# A minibinder on the helical face of a PaaI family thioesterase

The surface covered in this study belongs to a PaaI family thioesterase from Novosphingobium. It centres on a helix with exposed aromatic and aliphatic side chains, flanked by the target's N-terminal strands and by the loop that follows the helix. A 69-residue minibinder lay across it, using two helices and their connecting loop.

Target sequence: MILRCEGERSARVRLLDVERRHSNLHGNIHGGVTLAFIDVAMFATTFSVLGPEIYGAVTLDLHNQFIGAGLIGKPLDVVCEVMRETGRMVFLRGTVEQDDNLVSSFLGTLRKPSAR

Starting binder sequence: NRKEFYVRLLNALFELINKEFGEGLVSPPELASFAAFAAEKEKEKKKEGKSDEEIIEEIPKEYIKKLKQ

Folding the sequences together gives this model.
Amino acid sequence: MILRCEGERSARVRLLDVERRHSNLHGNIHGGVTLAFIDVAMFATTFSVLGPEIYGAVTLDLHNQFIGAGLIGKPLDVVCEVMRETGRMVFLRGTVEQDDNLVSSFLGTLRKPSAR
Amino acid sequence: NRKEFYVRLLNALFELINKEFGEGLVSPPELASFAAFAAEKEKEKKKEGKSDEEIIEEIPKEYIKKLKQ
């Protein structure tokens, strides 16, 4: 994976290639694999914006809308933004893209660790 | 400026993972493990007078070395 800064509170996370075992027979990436990548990207984006003290954060929810097919054999990108941080929560939004193809859009929430 | 440091730090980890293990997902538990390691080691290395560049070079390599034991 490769991480790139996209703005003050956003990042682009690129998975360089999705292996064929993660697709159906037509080369479409399984939806569950895309969701797993979004989950990783939300954490990586939050780490890049807020730093390592979020190490105990957990995903509370992920609301995803699949829009187009994701294809193996080329990079898959998540563009993710921290919308708001509170004492307990990190609210995120983003898209999953391949080139100019929109694969999905999502909203997510991380719960920050207790100070203890 | 601090965000750029964390982006560079995490990306250095991803580059080492790609070289050592090939392209693939790094799970949230593994990223959290690295984050905990980095939080502790960054403090130590700053007290030792290390630069941001030295920290970005050293922490990911030390983490990967620890995993391979």

All structures and binding outcomes described here were computed, and none was measured.

At the start, the binder's first helix ran from the target's N-terminal residues to Phe47, Ser48 and Pro52. Its loop reached target Met1, Leu15 and Phe37, and its second helix covered target Val40, Phe43, Phe47, Pro52 and Tyr55. In each round, mutations were made in the template, meaning the best design so far, and judged against it.

## Round 1: Y6L

Y6L in the binder was expected to raise affinity for the target. In the first helix, Tyr6 had rested against target Ser48, Gly51 and Pro52. Leucine kept the serine and glycine but exchanged Pro52 for Phe47, suggesting that a compact aliphatic group fitted better beside that aromatic ring. The variant became the template.

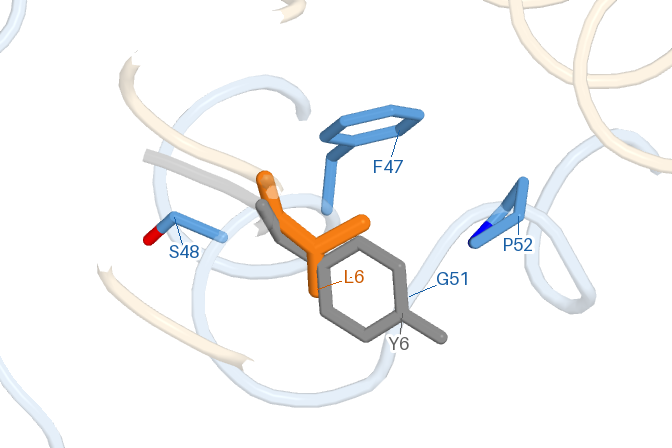
Y6L beside target Phe47, Ser48, Gly51 and Pro52, with the old side chain gray, the new one orange and the target's residues blue. The close-ups each come from a single predicted structure, whose polar contacts are dashed; a bond that most other predictions lack is treated as absent in the text.

## Round 2: L10I

According to the prediction, L10I made the binder worse at holding the target. One helical turn beyond position 6, both side chains touched target Leu3, Ala44 and Phe47, although binder Ala35 lost target Pro52 in the variant. The local contacts did not explain the decline; isoleucine's branch near the backbone may have suited the helix or the site less well. Leu10 stayed.

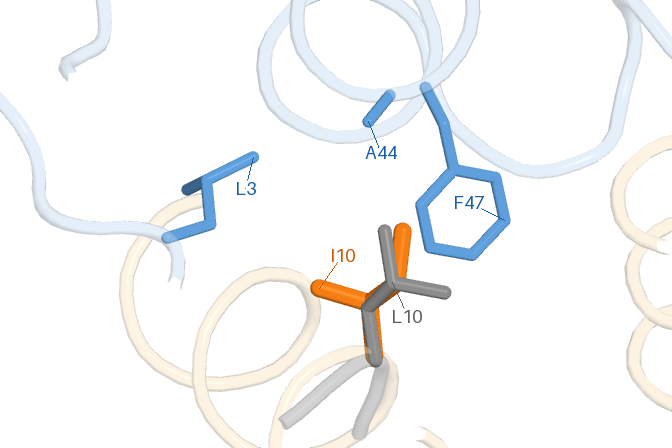
L10I with target Leu3, Ala44 and Phe47.

## Round 3: A32Y

For the A32Y variant, predicted binding was on par with the template's. In the second helix, tyrosine preserved alanine's contact with target Phe43 and added a hydrogen bond to the backbone of target Ala57. An exposed hydrogen bond often only replaces one to water, which might explain the lack of benefit. The mutation was not kept.

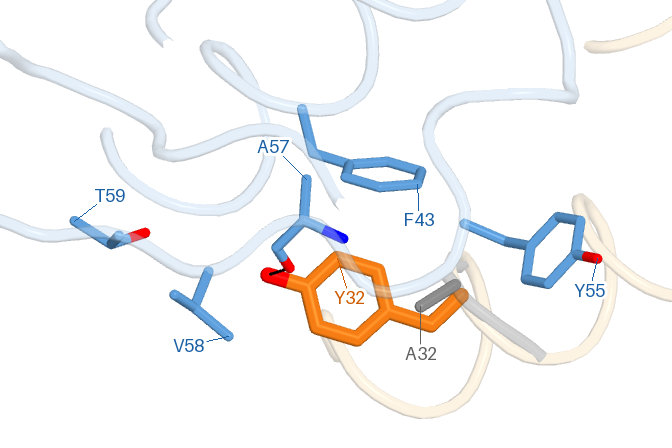
A32Y with target Phe43, Tyr55, Ala57, Val58 and Thr59.

## Round 4: A36K

The predicted effect of A36K was stronger binding. This second-helix position touched target Tyr55 both before and after, so no new partner accounted for the gain. Lysine can lay its methylene groups along an aromatic ring and present its charge to the ring face, and either might have helped. Lys36 was carried forward.

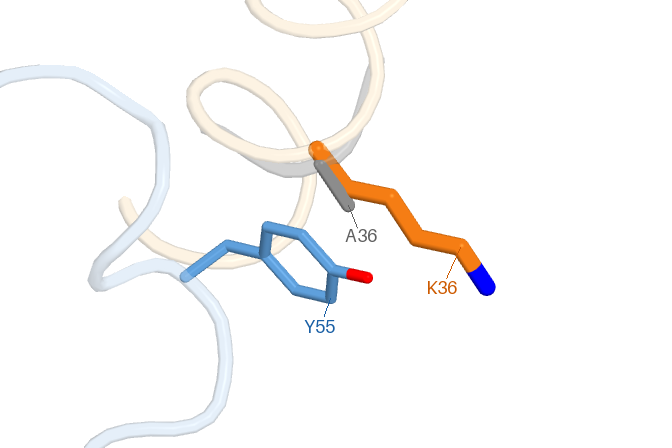
A36K beside target Tyr55.

## Round 5: L25M and A39V

With L25M and A39V together, modelled binding went up. In the binder's loop, methionine retained leucine's contacts with target Leu15, Ala36 and Phe37 and also reached Val40. In the second helix, valine extended alanine's contact with target Pro52 to Glu53 and Tyr55. Binder Phe34 also met target Phe47, while binder Ala35 left Phe43. Broader nonpolar coverage was a plausible cause, but neither mutation could be credited separately. Both entered the template.

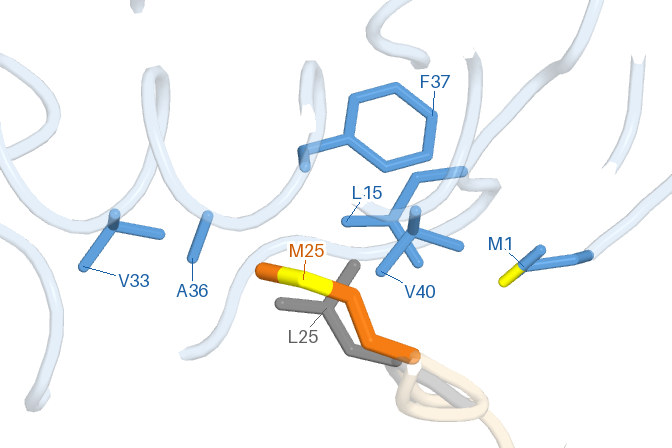
L25M with target Met1, Leu15, Val33, Ala36, Phe37 and Val40.

## Round 6: P28L

For binding to the target, P28L was predicted to be beneficial. Near the start of the second helix, proline had lain against target Asp39 and Val40. Leucine touched Val40 and Phe43 instead, and binder Ala35 regained Phe43. A larger aliphatic side chain that could reach the phenylalanine probably made better use of this hydrophobic patch. Leu28 was adopted.

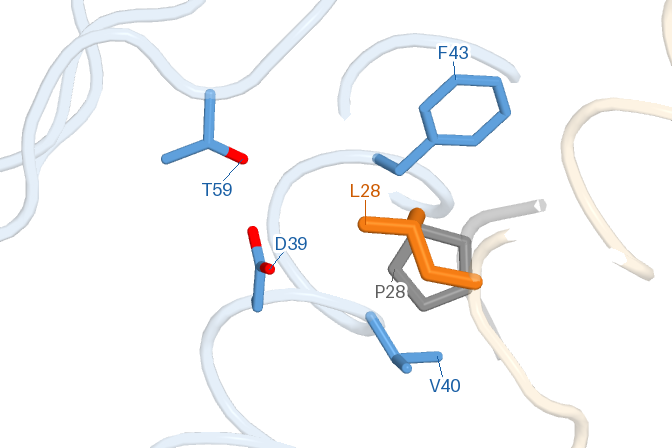
P28L with target Asp39, Val40, Phe43 and Thr59.

## Round 7: L9I

L9I was expected to leave affinity for the target intact. Leu9, in the first helix, only grazed target Phe47, whereas isoleucine made a fuller contact. Meanwhile, neighbouring binder Leu10 lost target Leu3, so the gain and loss may have cancelled. The template was unchanged.

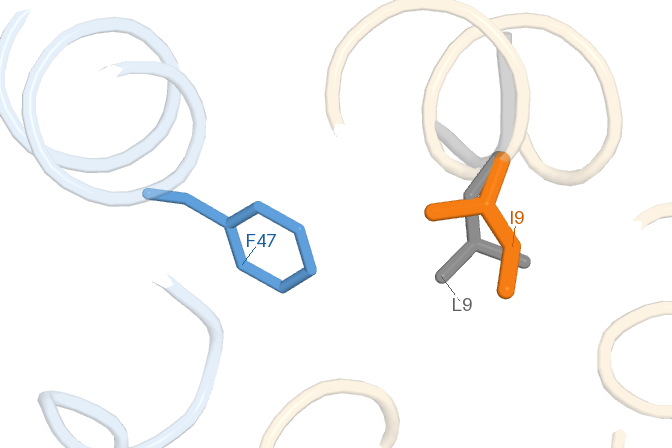
L9I beside target Phe47.

## Round 8: E23Q

By the prediction, E23Q made the binder no better or worse at holding the target. Although this loop position had touched the target in the starting design, neither the template's glutamate nor the new glutamine held a lasting contact. Removing the charge apparently mattered little without a partner, and Glu23 remained.

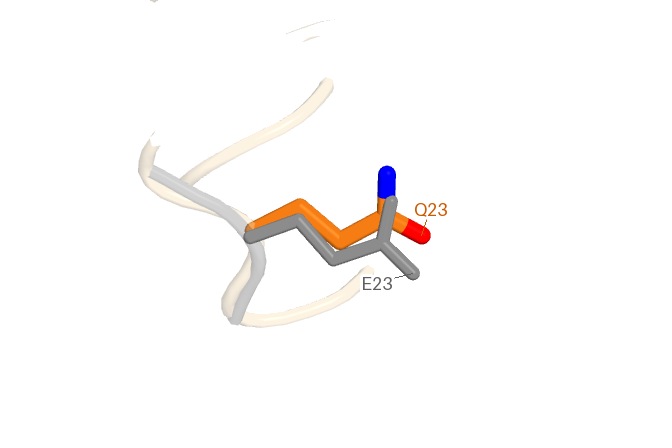
E23Q, with no target residue close enough to be drawn.

## Round 9: R2E and L31I

For the variant carrying R2E and L31I, computed binding was weaker than the template's. Near the binder's N-terminus, Arg2 had brushed target Pro52, while glutamate found no stable partner. In the second helix, isoleucine kept leucine's contact with target Phe43 and added Ala44, but binder Phe34 came away from target Phe47. That separation or the charge reversal could have been responsible. Both mutations were discarded.

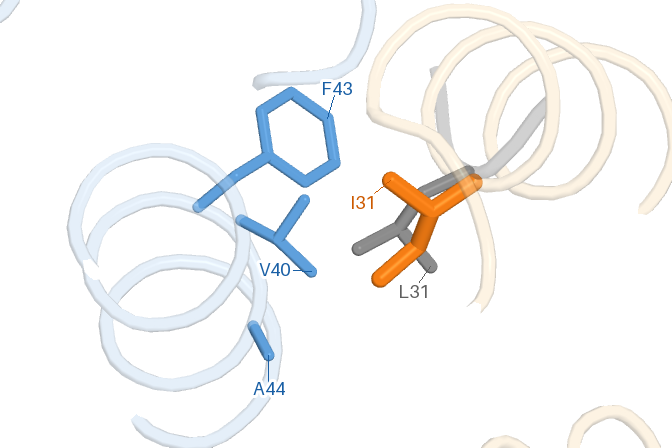
L31I with target Val40, Phe43 and Ala44.

## Round 10: F34I

The predicted effect of F34I was much weaker binding. From the second helix, Phe34 had met target Phe47, ring against ring. The shorter isoleucine made no persistent target contact, and binder Ala32 lost target Phe43, although binder Leu6 picked up Pro52. The size of the decline suggested that the aromatic side chain both covered Phe47 and helped seat its helix. Phe34 was retained.

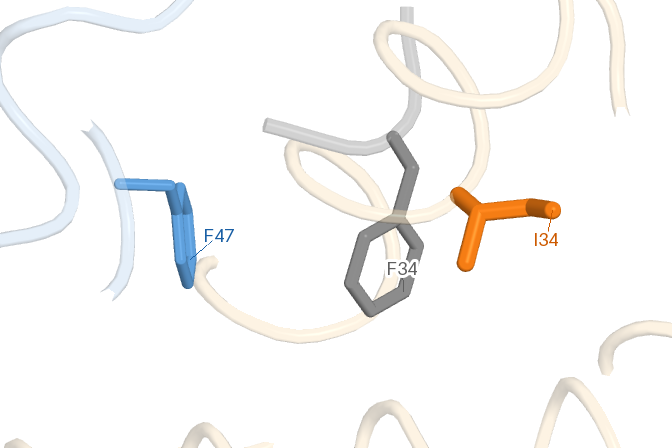
F34I beside target Phe47.

## Round 11: L28I

With L28I, modelled binding stayed about level. Isoleucine held leucine's contacts with target Val40 and Phe43 and also touched Asp39, while binder Ala35 lost Phe43. Either isomer thus covered the patch, so hydrophobic reach seemed more important here than branching. The template kept leucine.

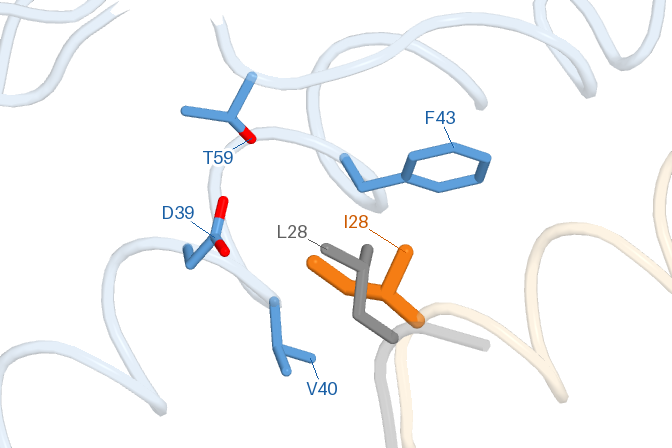
L28I with target Asp39, Val40, Phe43 and Thr59.

## Round 12: L6K and A35M

The pairing of L6K and A35M was predicted to be very harmful to binding. Lysine touched the same target residues as Leu6, namely Phe47, Ser48 and Gly51, but brought a charge to a largely nonpolar site. Binder Ala35 had sat among target Phe43, Phe47, Pro52 and Tyr55, and methionine exchanged Pro52 for Ile54. Binder Ala32 and Phe34 lost target Phe43 and Phe47, respectively, as though the extra bulk had wedged the second helix away. The lysine could also have contributed, and neither mutation was kept.

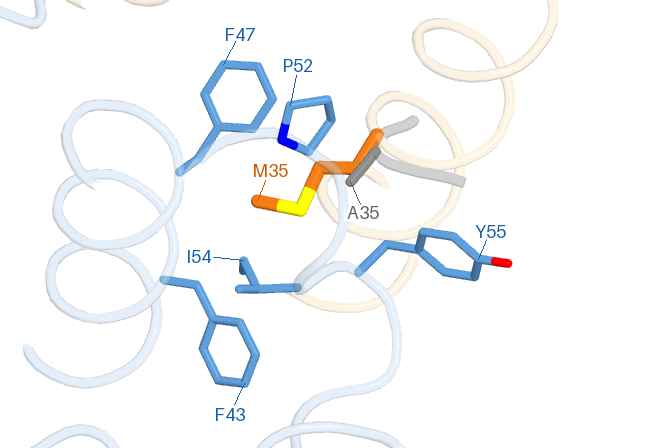
A35M with target Phe43, Phe47, Pro52, Ile54 and Tyr55.

## Round 13: K3R, L9I, G24P and A32K

Together, K3R, L9I, G24P and A32K were expected to raise affinity. In the first helix, Lys3 had hydrogen-bonded to the backbone of target Gly7 and Glu8. Arginine kept those bonds, added others to the Ser10 backbone and to both backbone and side chain of Ser48, and lay against Cys5, Ser48 and Val49. Its guanidinium group is well suited to engaging several acceptors at once.

Binder Ile9 firmed up the contact with target Phe47, and Pro24 preserved glycine's backbone hydrogen bond with target Met1. Binder Lys32 stayed on target Phe43 and bonded to the Ala57 backbone, while binder Leu10 traded target Leu3 and Ala44 for Ser48. Since L9I alone and a similar bond from Tyr32 had made little difference, the arginine network was an appealing explanation, though it was not tested in isolation. The whole set joined the template.

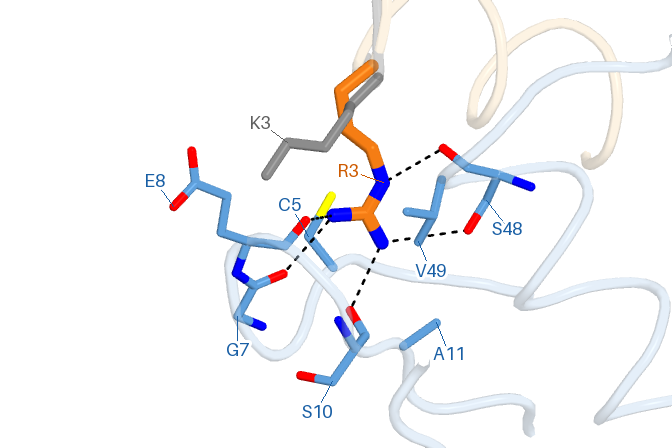
K3R with target Cys5, Gly7, Glu8, Ser10, Ala11, Ser48 and Val49.

## Round 14: L6G, F14N, M25Y and L31P

According to the prediction, L6G, F14N, M25Y and L31P made the binder far worse at holding the target. In the template, these positions had covered target Phe47, Met1, Phe37 and Phe43, respectively, among other residues. The variant could not be placed reliably on the target, so its contacts were unknown. It gave up hydrophobic side chains and put glycine and proline inside helices, which both tend to destabilise. No single cause could be assigned, and the set was dropped.

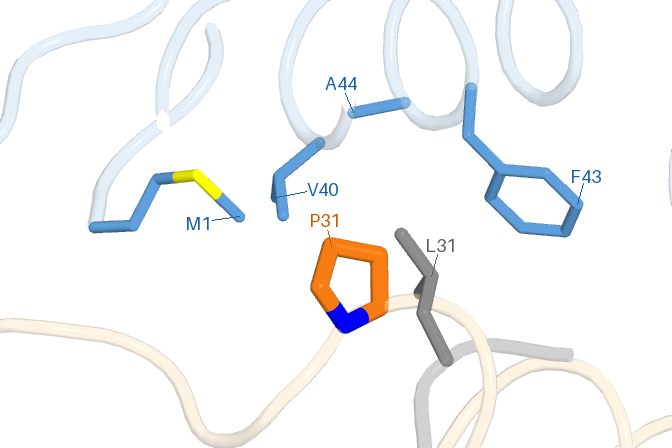
L31P with target Met1, Val40, Phe43 and Ala44.

## Round 15: M25Q

For the M25Q variant, expected binding roughly matched the template's. Glutamine touched target Met1, Leu15 and Phe37, just as methionine had. The two have similar length and flexibility, which suggested that this loop site could accept a polar tip if the reach was preserved. Met25 stayed.

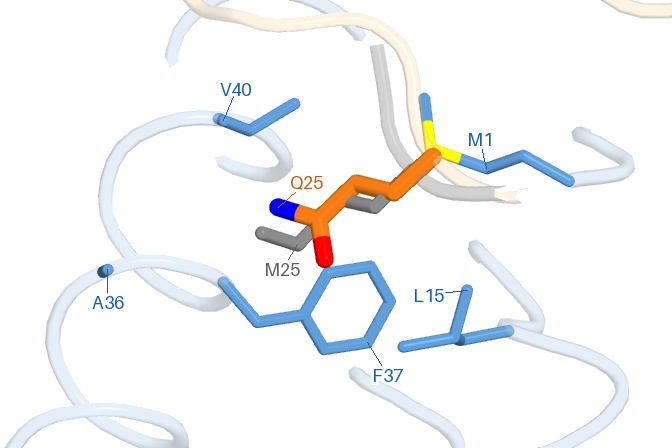
M25Q with target Met1, Leu15, Ala36, Phe37 and Val40.

## Round 16: P24V

P24V was predicted to make binding neither stronger nor weaker. Valine maintained the loop's backbone hydrogen bond with target Met1 and added a contact with Leu15. Glycine, proline and valine had all supported that bond, so it evidently did not require proline's rigid ring. The template kept Pro24.

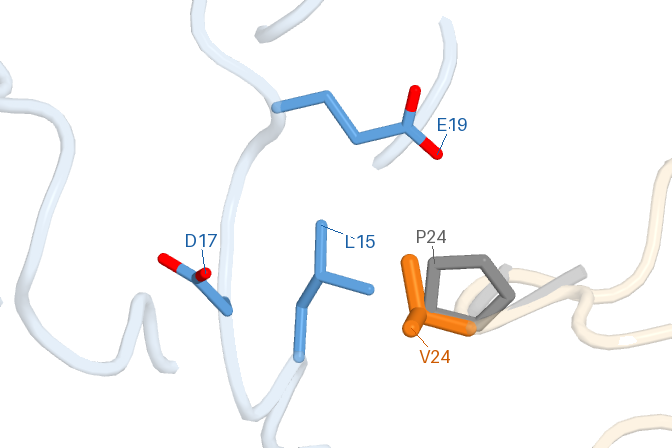
P24V with target Leu15, Asp17 and Glu19.

## Round 17: L28I

With L28I in the updated template, computed binding held steady. As before, isoleucine added target Asp39 to Val40 and Phe43, and binder Ala35 lost Phe43. This time binder Met25 also reached target Val40. The tolerance for either isomer appeared to survive changes elsewhere, and Leu28 remained.

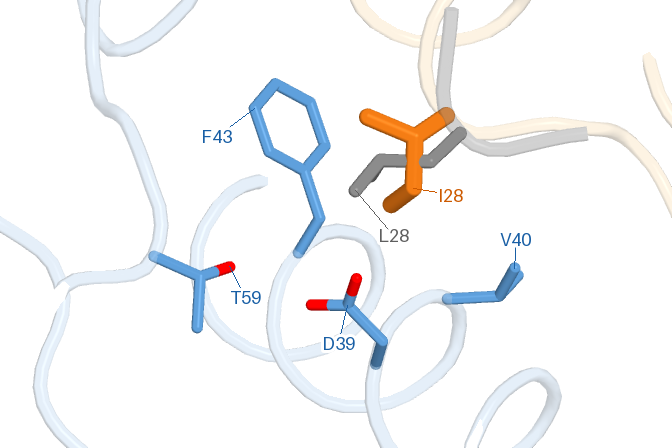
L28I with target Asp39, Val40, Phe43 and Thr59.

## Round 18: R3L, P24Y, F34K and A35M

The combination of R3L, P24Y, F34K and A35M was predicted to harm binding severely. Leucine could not reproduce the hydrogen bonds of binder Arg3 and touched only target Gly51. Tyr24 met target Leu16, Asp17 and Glu19 but gave up the backbone bond with Met1. Lys34 lost target Phe47 and found no regular replacement. Met35 exchanged target Pro52 for Ala44 and formed a backbone hydrogen bond to Tyr55.

Binder Leu6 and Ile9 also shed contacts. Losing the ring at position 34 had been costly on its own and probably contributed here, but the effects could not be separated. The variant was set aside.

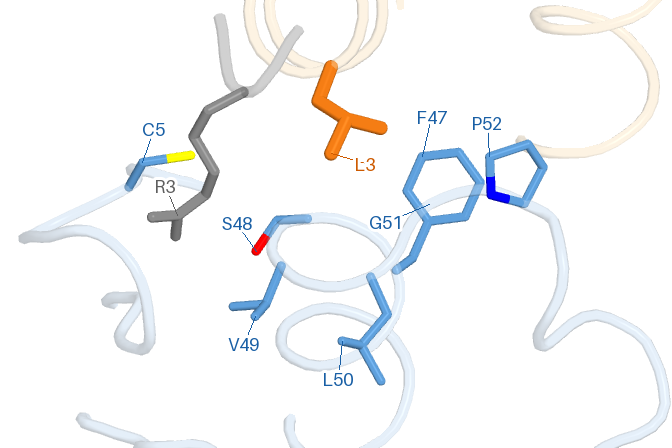
R3L with target Cys5, Phe47, Ser48, Val49, Leu50, Gly51 and Pro52.

## The final design

The best design was the template from round 13, carrying K3R, Y6L, L9I, G24P, L25M, P28L, A32K, A36K and A39V. Its predicted binding was far stronger than the starting design's, and its interface was modelled with confidence.

Final binder sequence: NRREFLVRILNALFELINKEFGEPMVSLPELKSFAKFAVEKEKEKKKEGKSDEEIIEEIPKEYIKKLKQ

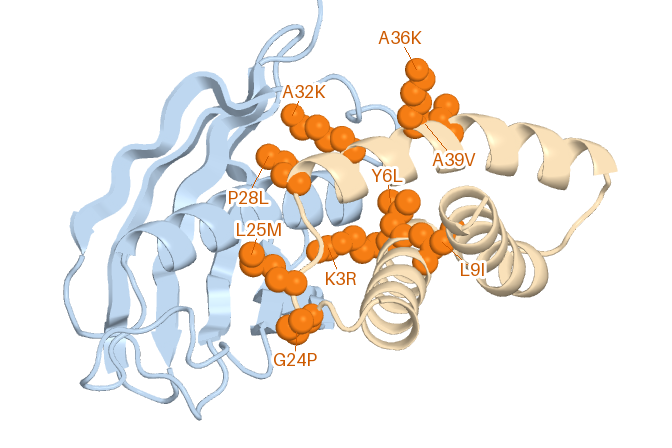
The final complex, with the target pale blue, the binder pale orange and the side chains that differ from the start shown as orange spheres.

## What this target wants from a binder

The predictions favored nonpolar coverage of target Phe43 and Phe47. Around Phe47, the preferred binder residues were leucine at positions 6 and 10 and phenylalanine at 34. Position 28 did well with leucine or isoleucine spanning target Val40 and Phe43. Alanine remained the choice at 35, between the target's aromatic rings, although a larger residue was tried only alongside other mutations.

At the edges, the predictions favored binder Lys36 against target Tyr55. Binder Arg3, bonding to the target's backbone and Ser48, and Val39, beside target Pro52, belonged to favorable combinations. Binder Asn11 and the backbone at position 24 supplied hydrogen bonds to the target's N-terminal segment. Positions 9, 23, 24, 25 and 32 each tolerated an alternative side chain.

The clearest things to avoid were removing the ring at position 34 and placing isoleucine at 10. Mixed variants also cautioned against bulk at 35, charge at 6, leucine at 3, and glycine or proline within the binding helices.